Client: The target is a carrier domain-containing protein from Streptomyces, possibly just one domain of it: MDAEREARIAEVAVKARPLWAEHRDSGVLQEFLKEIGCDSVDAVMVTRQVVKCSLGEAQEMFLTAPCRATELAAHNALMDALERSQGAT

The starting design is a 90-residue minibinder: MEEIDEKRIEKLIEELSKVLGVPAELFRKLFSNEELREIAVKYLNKGNFLEALILMYKADKGSKAYKLVKKQYDRYKRIGKLLKKEAKKQ

Structure prediction before any mutation:
Amino acid sequence: MDAEREARIAEVAVKARPLWAEHRDSGVLQEFLKEIGCDSVDAVMVTRQVVKCSLGEAQEMFLTAPCRATELAAHNALMDALERSQGAT
Amino acid sequence: MEEIDEKRIEKLIEELSKVLGVPAELFRKLFSNEELREIAVKYLNKGNFLEALILMYKADKGSKAYKLVKKQYDRYKRIGKLLKKEAKKQ
Repeated sequence: MDAEREARIAEVAVKARPLWAEHRDSGVLQEFLKEIGCDSVDAVMVTRQVVKCSLGEAQEMFLTAPCRATELAAHNALMDALERSQGAT
Repeated sequence: MEEIDEKRIEKLIEELSKVLGVPAELFRKLFSNEELREIAVKYLNKGNFLEALILMYKADKGSKAYKLVKKQYDRYKRIGKLLKKEAKKQ
């Protein structure tokens, strides 16, 4: 992880920390991160720092967030299309 | 603007090649199909979720994150085998 990414994650964490302290709700936190364009690995790392949880717990919060459901669906649609392209017998 | 989309598609191809264990050239061929390419562009416009899944795969095998994504990785292995099999028929 390079210094620019670390600085970006730290900046987002500063903004997200009060939100977590007030609500303590994973859905609220993940919606905020999505709204400001914090995605994938960055969102996981911010979640870990803000919630002060394990990397695995942060990944679970990200993966299961309702606001990320469309991203997961788009990913699965791509996997379905790849599998379908080879599904002929 | 089209050049930017092409770079994102190339990065996706490299990541798929790594995760699925399939040569990148096969994905370049597959994504020459307009329908499949459109699905990939829609996926990239939603955000690159694959990087998060790669991070979860590298997590400790006893972790909850690893258990959640294991089914997805088993699927990746199946898809990779199918794609390699089709490539060899040529």

Where do they meet?

Consultant: On a mostly helical surface. Binder helix 4 lies against target V41, Q59, F62, L63 and H75. Helices 2 and 3 cover target L78, A81 and L82, while helix 5 runs from target E60 past M79 to Q86. All structures and outcomes here are computed, not measured. Each round is compared with the reference, the best design so far.

Client: Quick sanity check on Y43A with M56Y: gain, loss, or wash?

Consultant: A predicted wash, so the start remains the reference. Shrinking binder Y43 to alanine gives up target H75 but keeps A74 and L78. In helix 4, Y56 keeps the methionine's contact with target Q59 and loses L63. Neither original side chain looks indispensable.

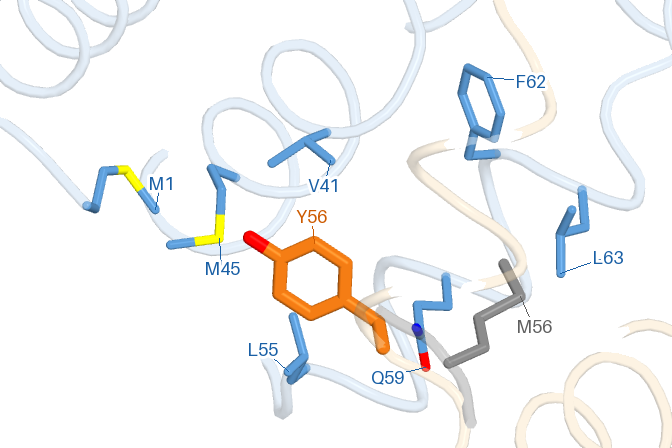
M56Y near target Q59 and L63, with the old side chain gray, the new one orange and target residues blue. Each close-up shows one of several predicted models, with close polar atoms joined by dashes; the text counts only contacts that most of the models share.

Client: If F49A, L55V and L83A went in, would the complex be more or less stable?

Consultant: Less stable, by prediction, and the binder can no longer be placed reliably. Its F49 ring sits among target F62, L63, E71, L72 and H75, a space alanine could hardly fill. That is a plausible cause, but binder L55 and L83, which meet target V41 and Q86 respectively, shrink too.

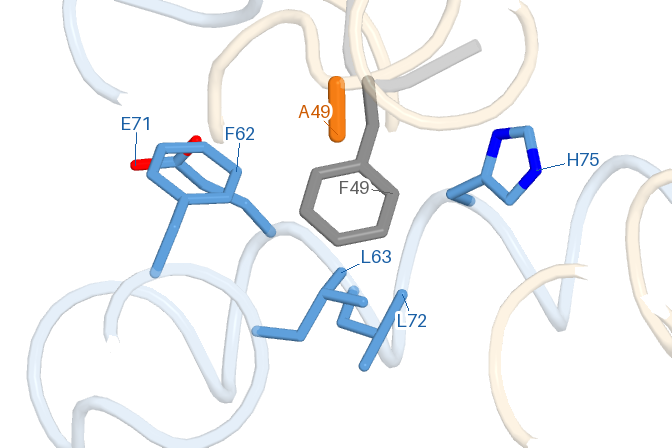
F49A with target F62, L63, E71, L72 and H75.

Client: Would Y66P with L68H hurt the binder's grip?

Consultant: No, predicted binding improves greatly, and this becomes the reference. Loop residue Y66 has no steady contact, whereas proline rests against target G56, E57 and E60. In helix 5, L68 merely leans on target E60; histidine adds backbone and side-chain hydrogen bonds to it and reaches T64. A stiffer loop and a polar partner for the glutamate could both help.

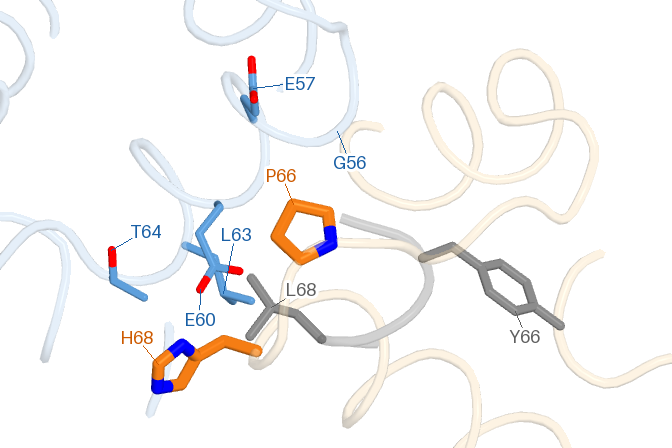
L68H and Y66P with target G56, E57, E60 and T64.

Client: A52M, L82V and L83F: gain, loss, or wash?

Consultant: A computed wash, so none is kept. In helix 4, methionine extends the alanine's contacts to target V41 and V44. In helix 5, binder residue 82 trades target E83 for Q86, and F83 meets target L82 and Q86 where leucine only grazes the surface. Extra contact need not mean a better design.

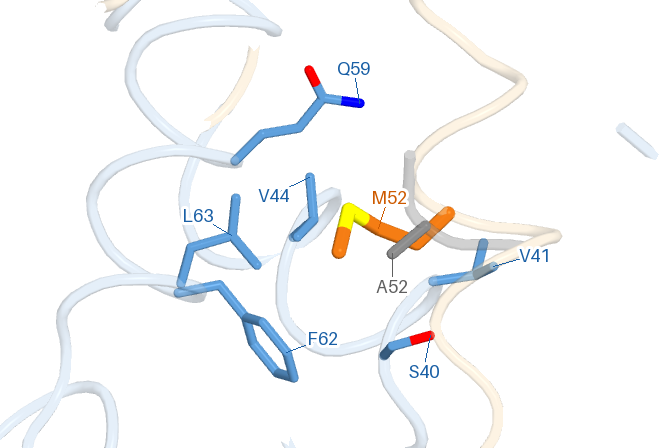
A52M with target S40, V41, V44, Q59 and F62.

Client: Is the complex more or less stable with L12V, F31W and L36V?

Consultant: Less stable in the prediction. Binder L12, F31 and L36 together cover target L78, A81 and L82. Afterwards V12 and W31 have no steady contact, and V36 keeps only A81. The shorter valines and bulkier tryptophan probably fit this hydrophobic patch less well as a set.

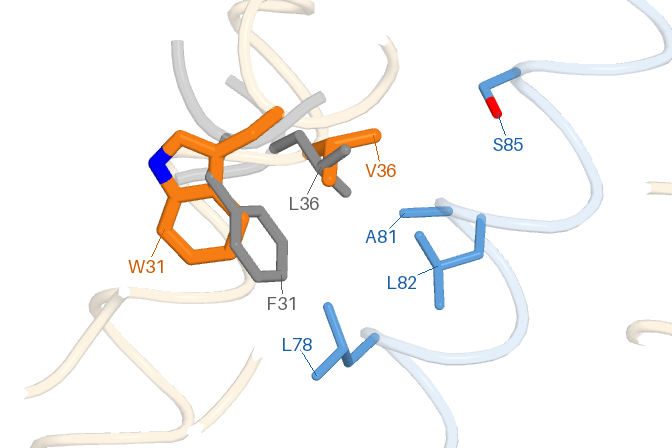
L36V and F31W with target L78, A81 and L82.

Client: Would M56Y alone hurt the grip?

Consultant: No, modelled binding holds steady, and the reference stays. Tyrosine keeps the methionine's contacts with target G56 and Q59 and adds target L55. The position appears to accept either a flexible chain or a ring.

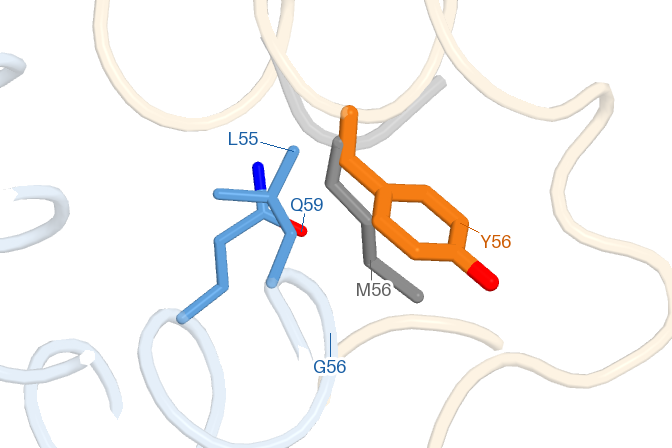
M56Y with target L55, G56 and Q59.

Client: Quick check on Y43S, A52M and M56Y together: gain, loss, or wash?

Consultant: A predicted gain, and all three carry forward. Serine keeps only target L78 of the tyrosine's partners, M52 just brushes target S40, and Y56 has no steady contact. The pose shifts, and binder V69 gains target L63, but these thinner contacts don't explain the improvement.

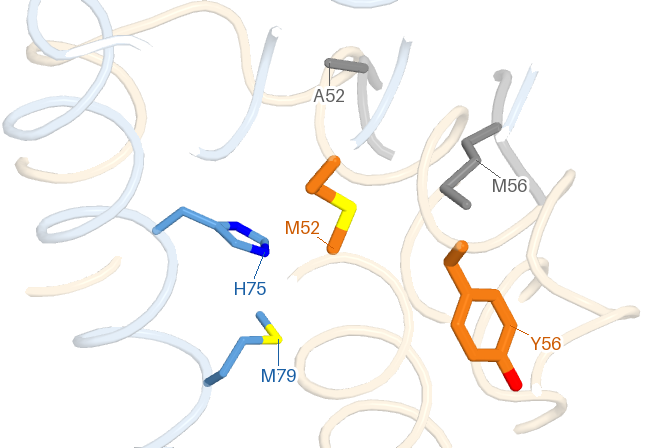
A52M and M56Y with target H75 and M79, the old binder overlaid on the new pose.

Client: If V69E went in, would the complex be more or less stable?

Consultant: Much less stable, as computed, with no dependable placement of the binder. At the start of helix 5, V69 nestles against target Q59, E60 and L63, with a backbone hydrogen bond to E60. Glutamate would put a negative charge beside both an acid and a leucine, which likely explains the loss.

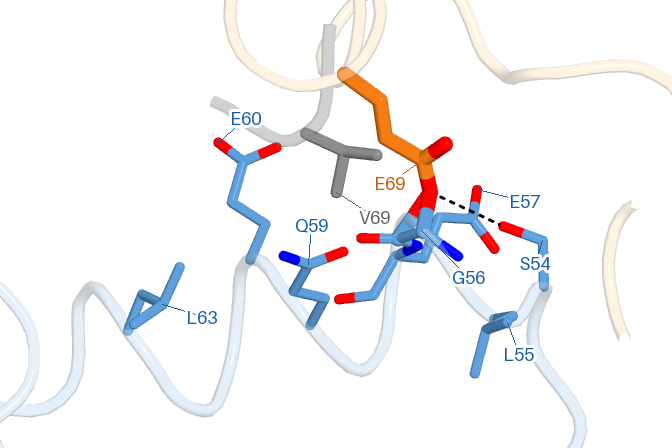
V69E with target Q59, E60 and L63.

Client: Would the L20W variant hurt the grip?

Consultant: No, it is predicted to improve it, giving a new reference. In helix 1, leucine makes no steady contact, while tryptophan reaches target M79 and L82. Its larger ring presumably spans a gap to these hydrophobic side chains.

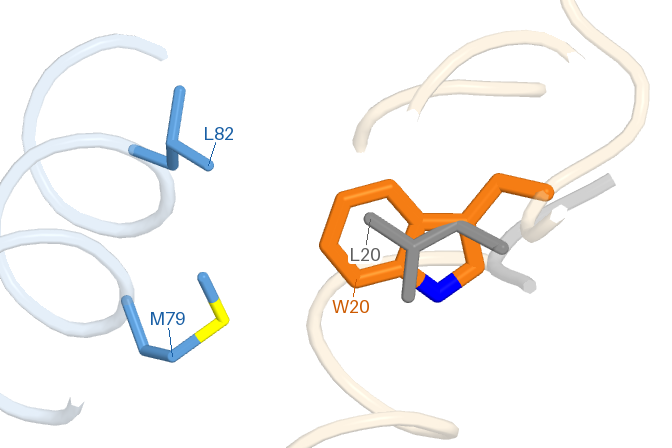
L20W with target M79 and L82.

Client: F27L, L30K and K46F: gain, loss, or wash?

Consultant: A predicted loss. In helix 2, L27 loses the phenylalanine's contact with target L82, while K30 hydrogen-bonds to the backbone of target S85, which leucine only skims. Loop residue 46 moves from target T70 and A74 to F62, E71, L72 and H75. Its new ring may compete with binder F49, which loses target E71.

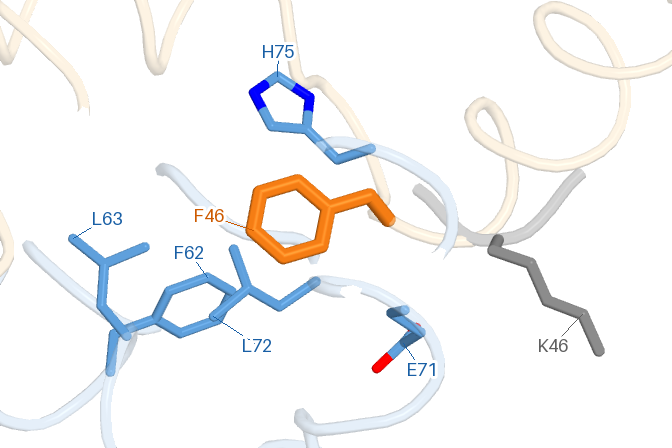
K46F with target F62, E71, L72 and H75, the old binder overlaid on the new pose.

Client: With E6D, L55Y and Y76L, is the complex more or less stable?

Consultant: More stable by prediction, so the reference takes all three. Binder residue 6 has no steady contact either way. Y55 keeps target V41 and trades target L55 for M45, a reasonable partner for a ring. Binder L76 gives up the tyrosine's hydrogen bond to target H75 and hardly reaches M79, which binder L50 now meets. W20 also loses its target contacts, so the gain may reflect a broader rearrangement.

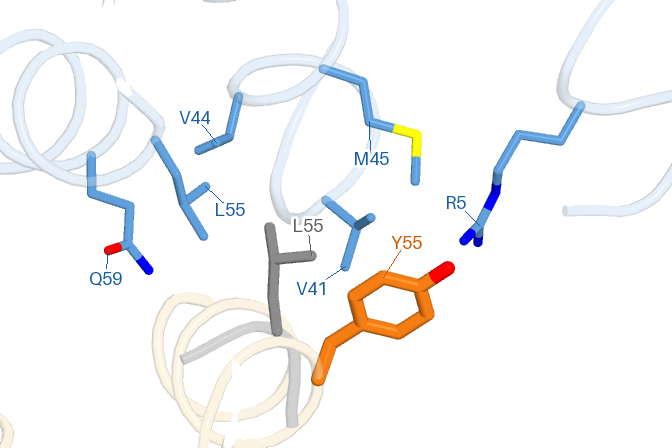
L55Y with target V41, M45 and L55.

Client: Would L53H, P66G and V69L hurt the grip?

Consultant: Yes, predicted binding weakens sharply. H53 does hydrogen-bond to target H75, which leucine scarcely reaches. But G66 loses the proline's hold on target G56 and E60, and L69 keeps target Q59 and L63 while losing E60, backbone bond included. A looser fit around that glutamate is a likely cause.

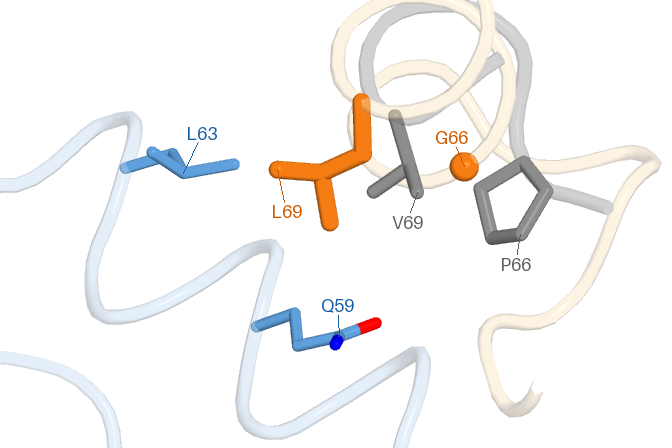
V69L and P66G with target Q59 and L63, the old binder overlaid on the new pose.

Client: Sanity check on K46H with Y55E: gain, loss, or wash?

Consultant: A computed loss. Histidine keeps the lysine's contact with target E71, drops A74 and hydrogen-bonds to T70. E55 keeps target V41 but loses M45, and binder K61 loses its backbone bond to target G56. A charge in place of a ring probably suits the V41 and M45 patch poorly, though neither substitution is isolated.

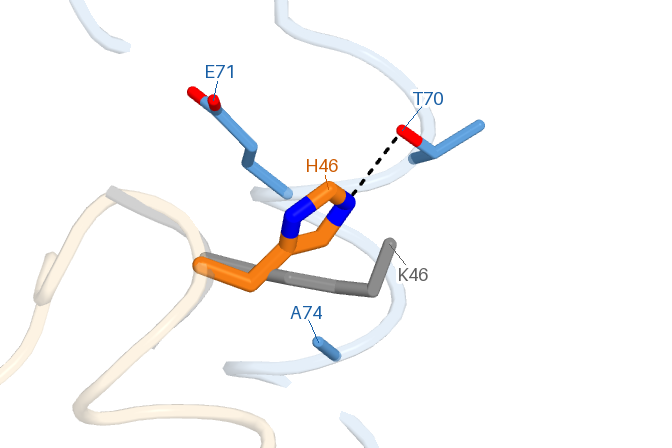
K46H with target T70, E71 and A74.

Client: If K46E and D60N went in, would the complex be more or less stable?

Consultant: About equally stable in the prediction, so neither is kept. E46 only grazes target T70, E71 and A74, while loop residue 60 goes from brushing target L55 to hydrogen-bonding with Q59. Tolerating a charge reversal suggests binder K46 matters little, unless the new bond compensates.

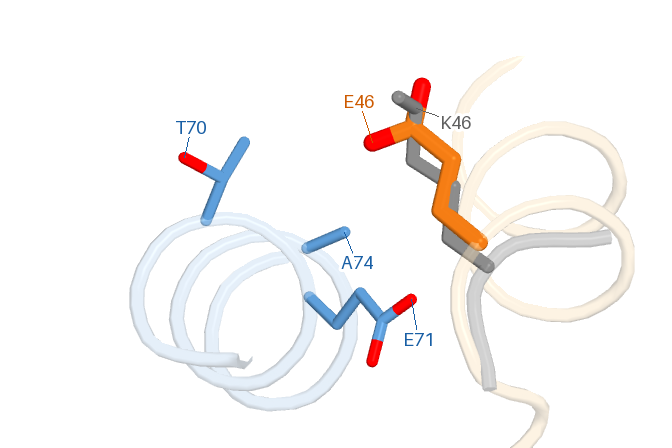
K46E with target T70, E71 and A74.

Client: Would L50M, Y56I and L82F hurt the grip?

Consultant: Yes, modelled binding weakens greatly. M50 keeps target H75 but trades M79 for L78. Binder Y56 now lies against target V41, V44 and L55; isoleucine loses V41 and adds M45 and Q59. Binder residue 82 meets target Q86 either way. The backbone bond from binder K61 to target G56 disappears, but the contacts don't clearly explain so large a drop.

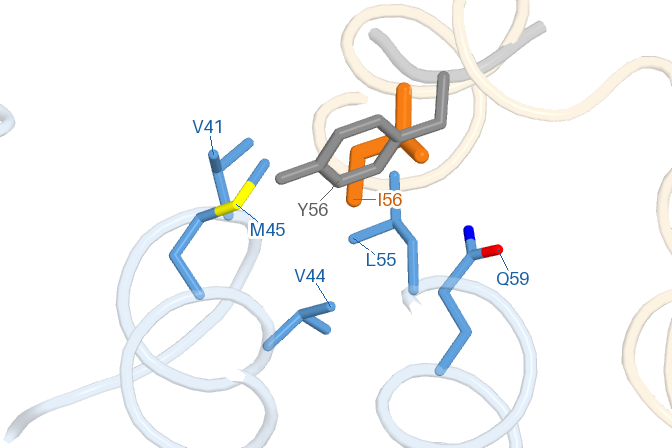
Y56I with target V41, V44, M45, L55 and Q59.

Client: Y55L, Q72Y and L82N: gain, loss, or wash?

Consultant: A large predicted loss. Binder residue 55 again loses target M45. In helix 5, Q72 hydrogen-bonds to target H75 and N76; tyrosine lies against target L63, L72 and H75 and makes neither bond. N82 still meets target Q86. The lost bonds and the smaller side chain at 55 could both contribute.

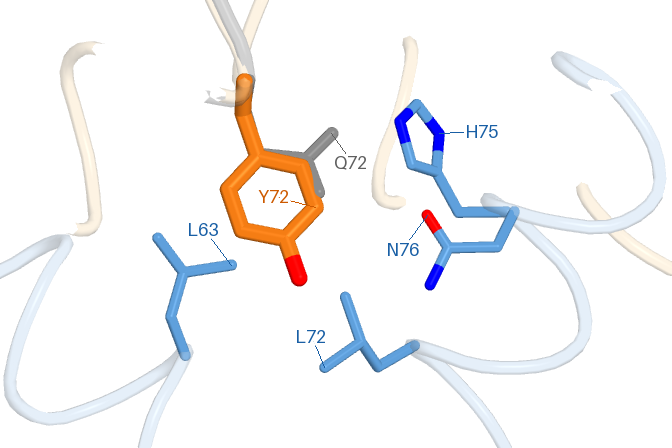
Q72Y with target L63, L72, H75 and N76.

Client: Which design is best overall?

Consultant: The reference from round 11, predicted to be far better than the start, with a confidently modelled interface. It carries E6D, L20W, Y43S, A52M, L55Y, M56Y, Y66P, L68H and Y76L.

Its sequence is: MEEIDDKRIEKLIEELSKVWGVPAELFRKLFSNEELREIAVKSLNKGNFLEMLIYYYKADKGSKAPKHVKKQYDRLKRIGKLLKKEAKKQ

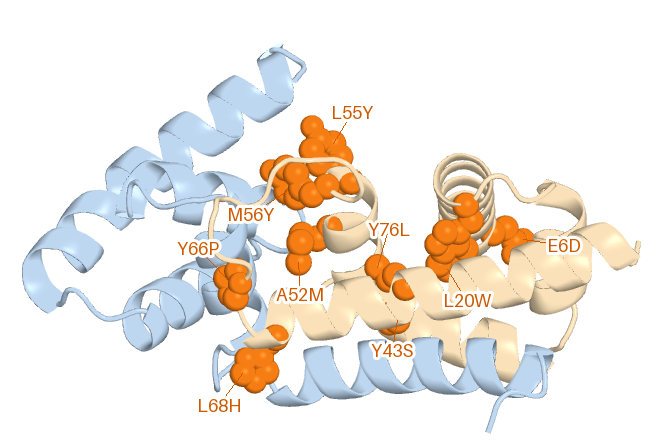
The final complex, target pale blue and binder pale orange, with side chains that differ from the start as orange spheres.

Client: So what does this target want from a binder?

Consultant: The predictions favor a close fit around target E60 and L63, with proline at binder 66, a hydrogen-bonding histidine at 68 and a compact valine at 69. In helix 4, they favor F49 among target F62, L63, L72 and H75, and the large side chains M52, Y55 and Y56 over target V41, V44 and M45. Binder Q72 offers hydrogen bonds to target H75 and N76, and R75 forms salt bridges with target D80 and E83. Target L78, M79 and L82 suit hydrophobic cover, such as binder L36, I39 and I79. Tryptophan at binder 20 helps when introduced, though its contacts don't last.

The clearest thing to avoid is an acid at binder 69. The predictions also disfavor combinations that shrink binder 49 or 55, put glycine at 66, replace Q72 with a ring or uncover the target's leucines, although no single substitution in those groups can take the blame.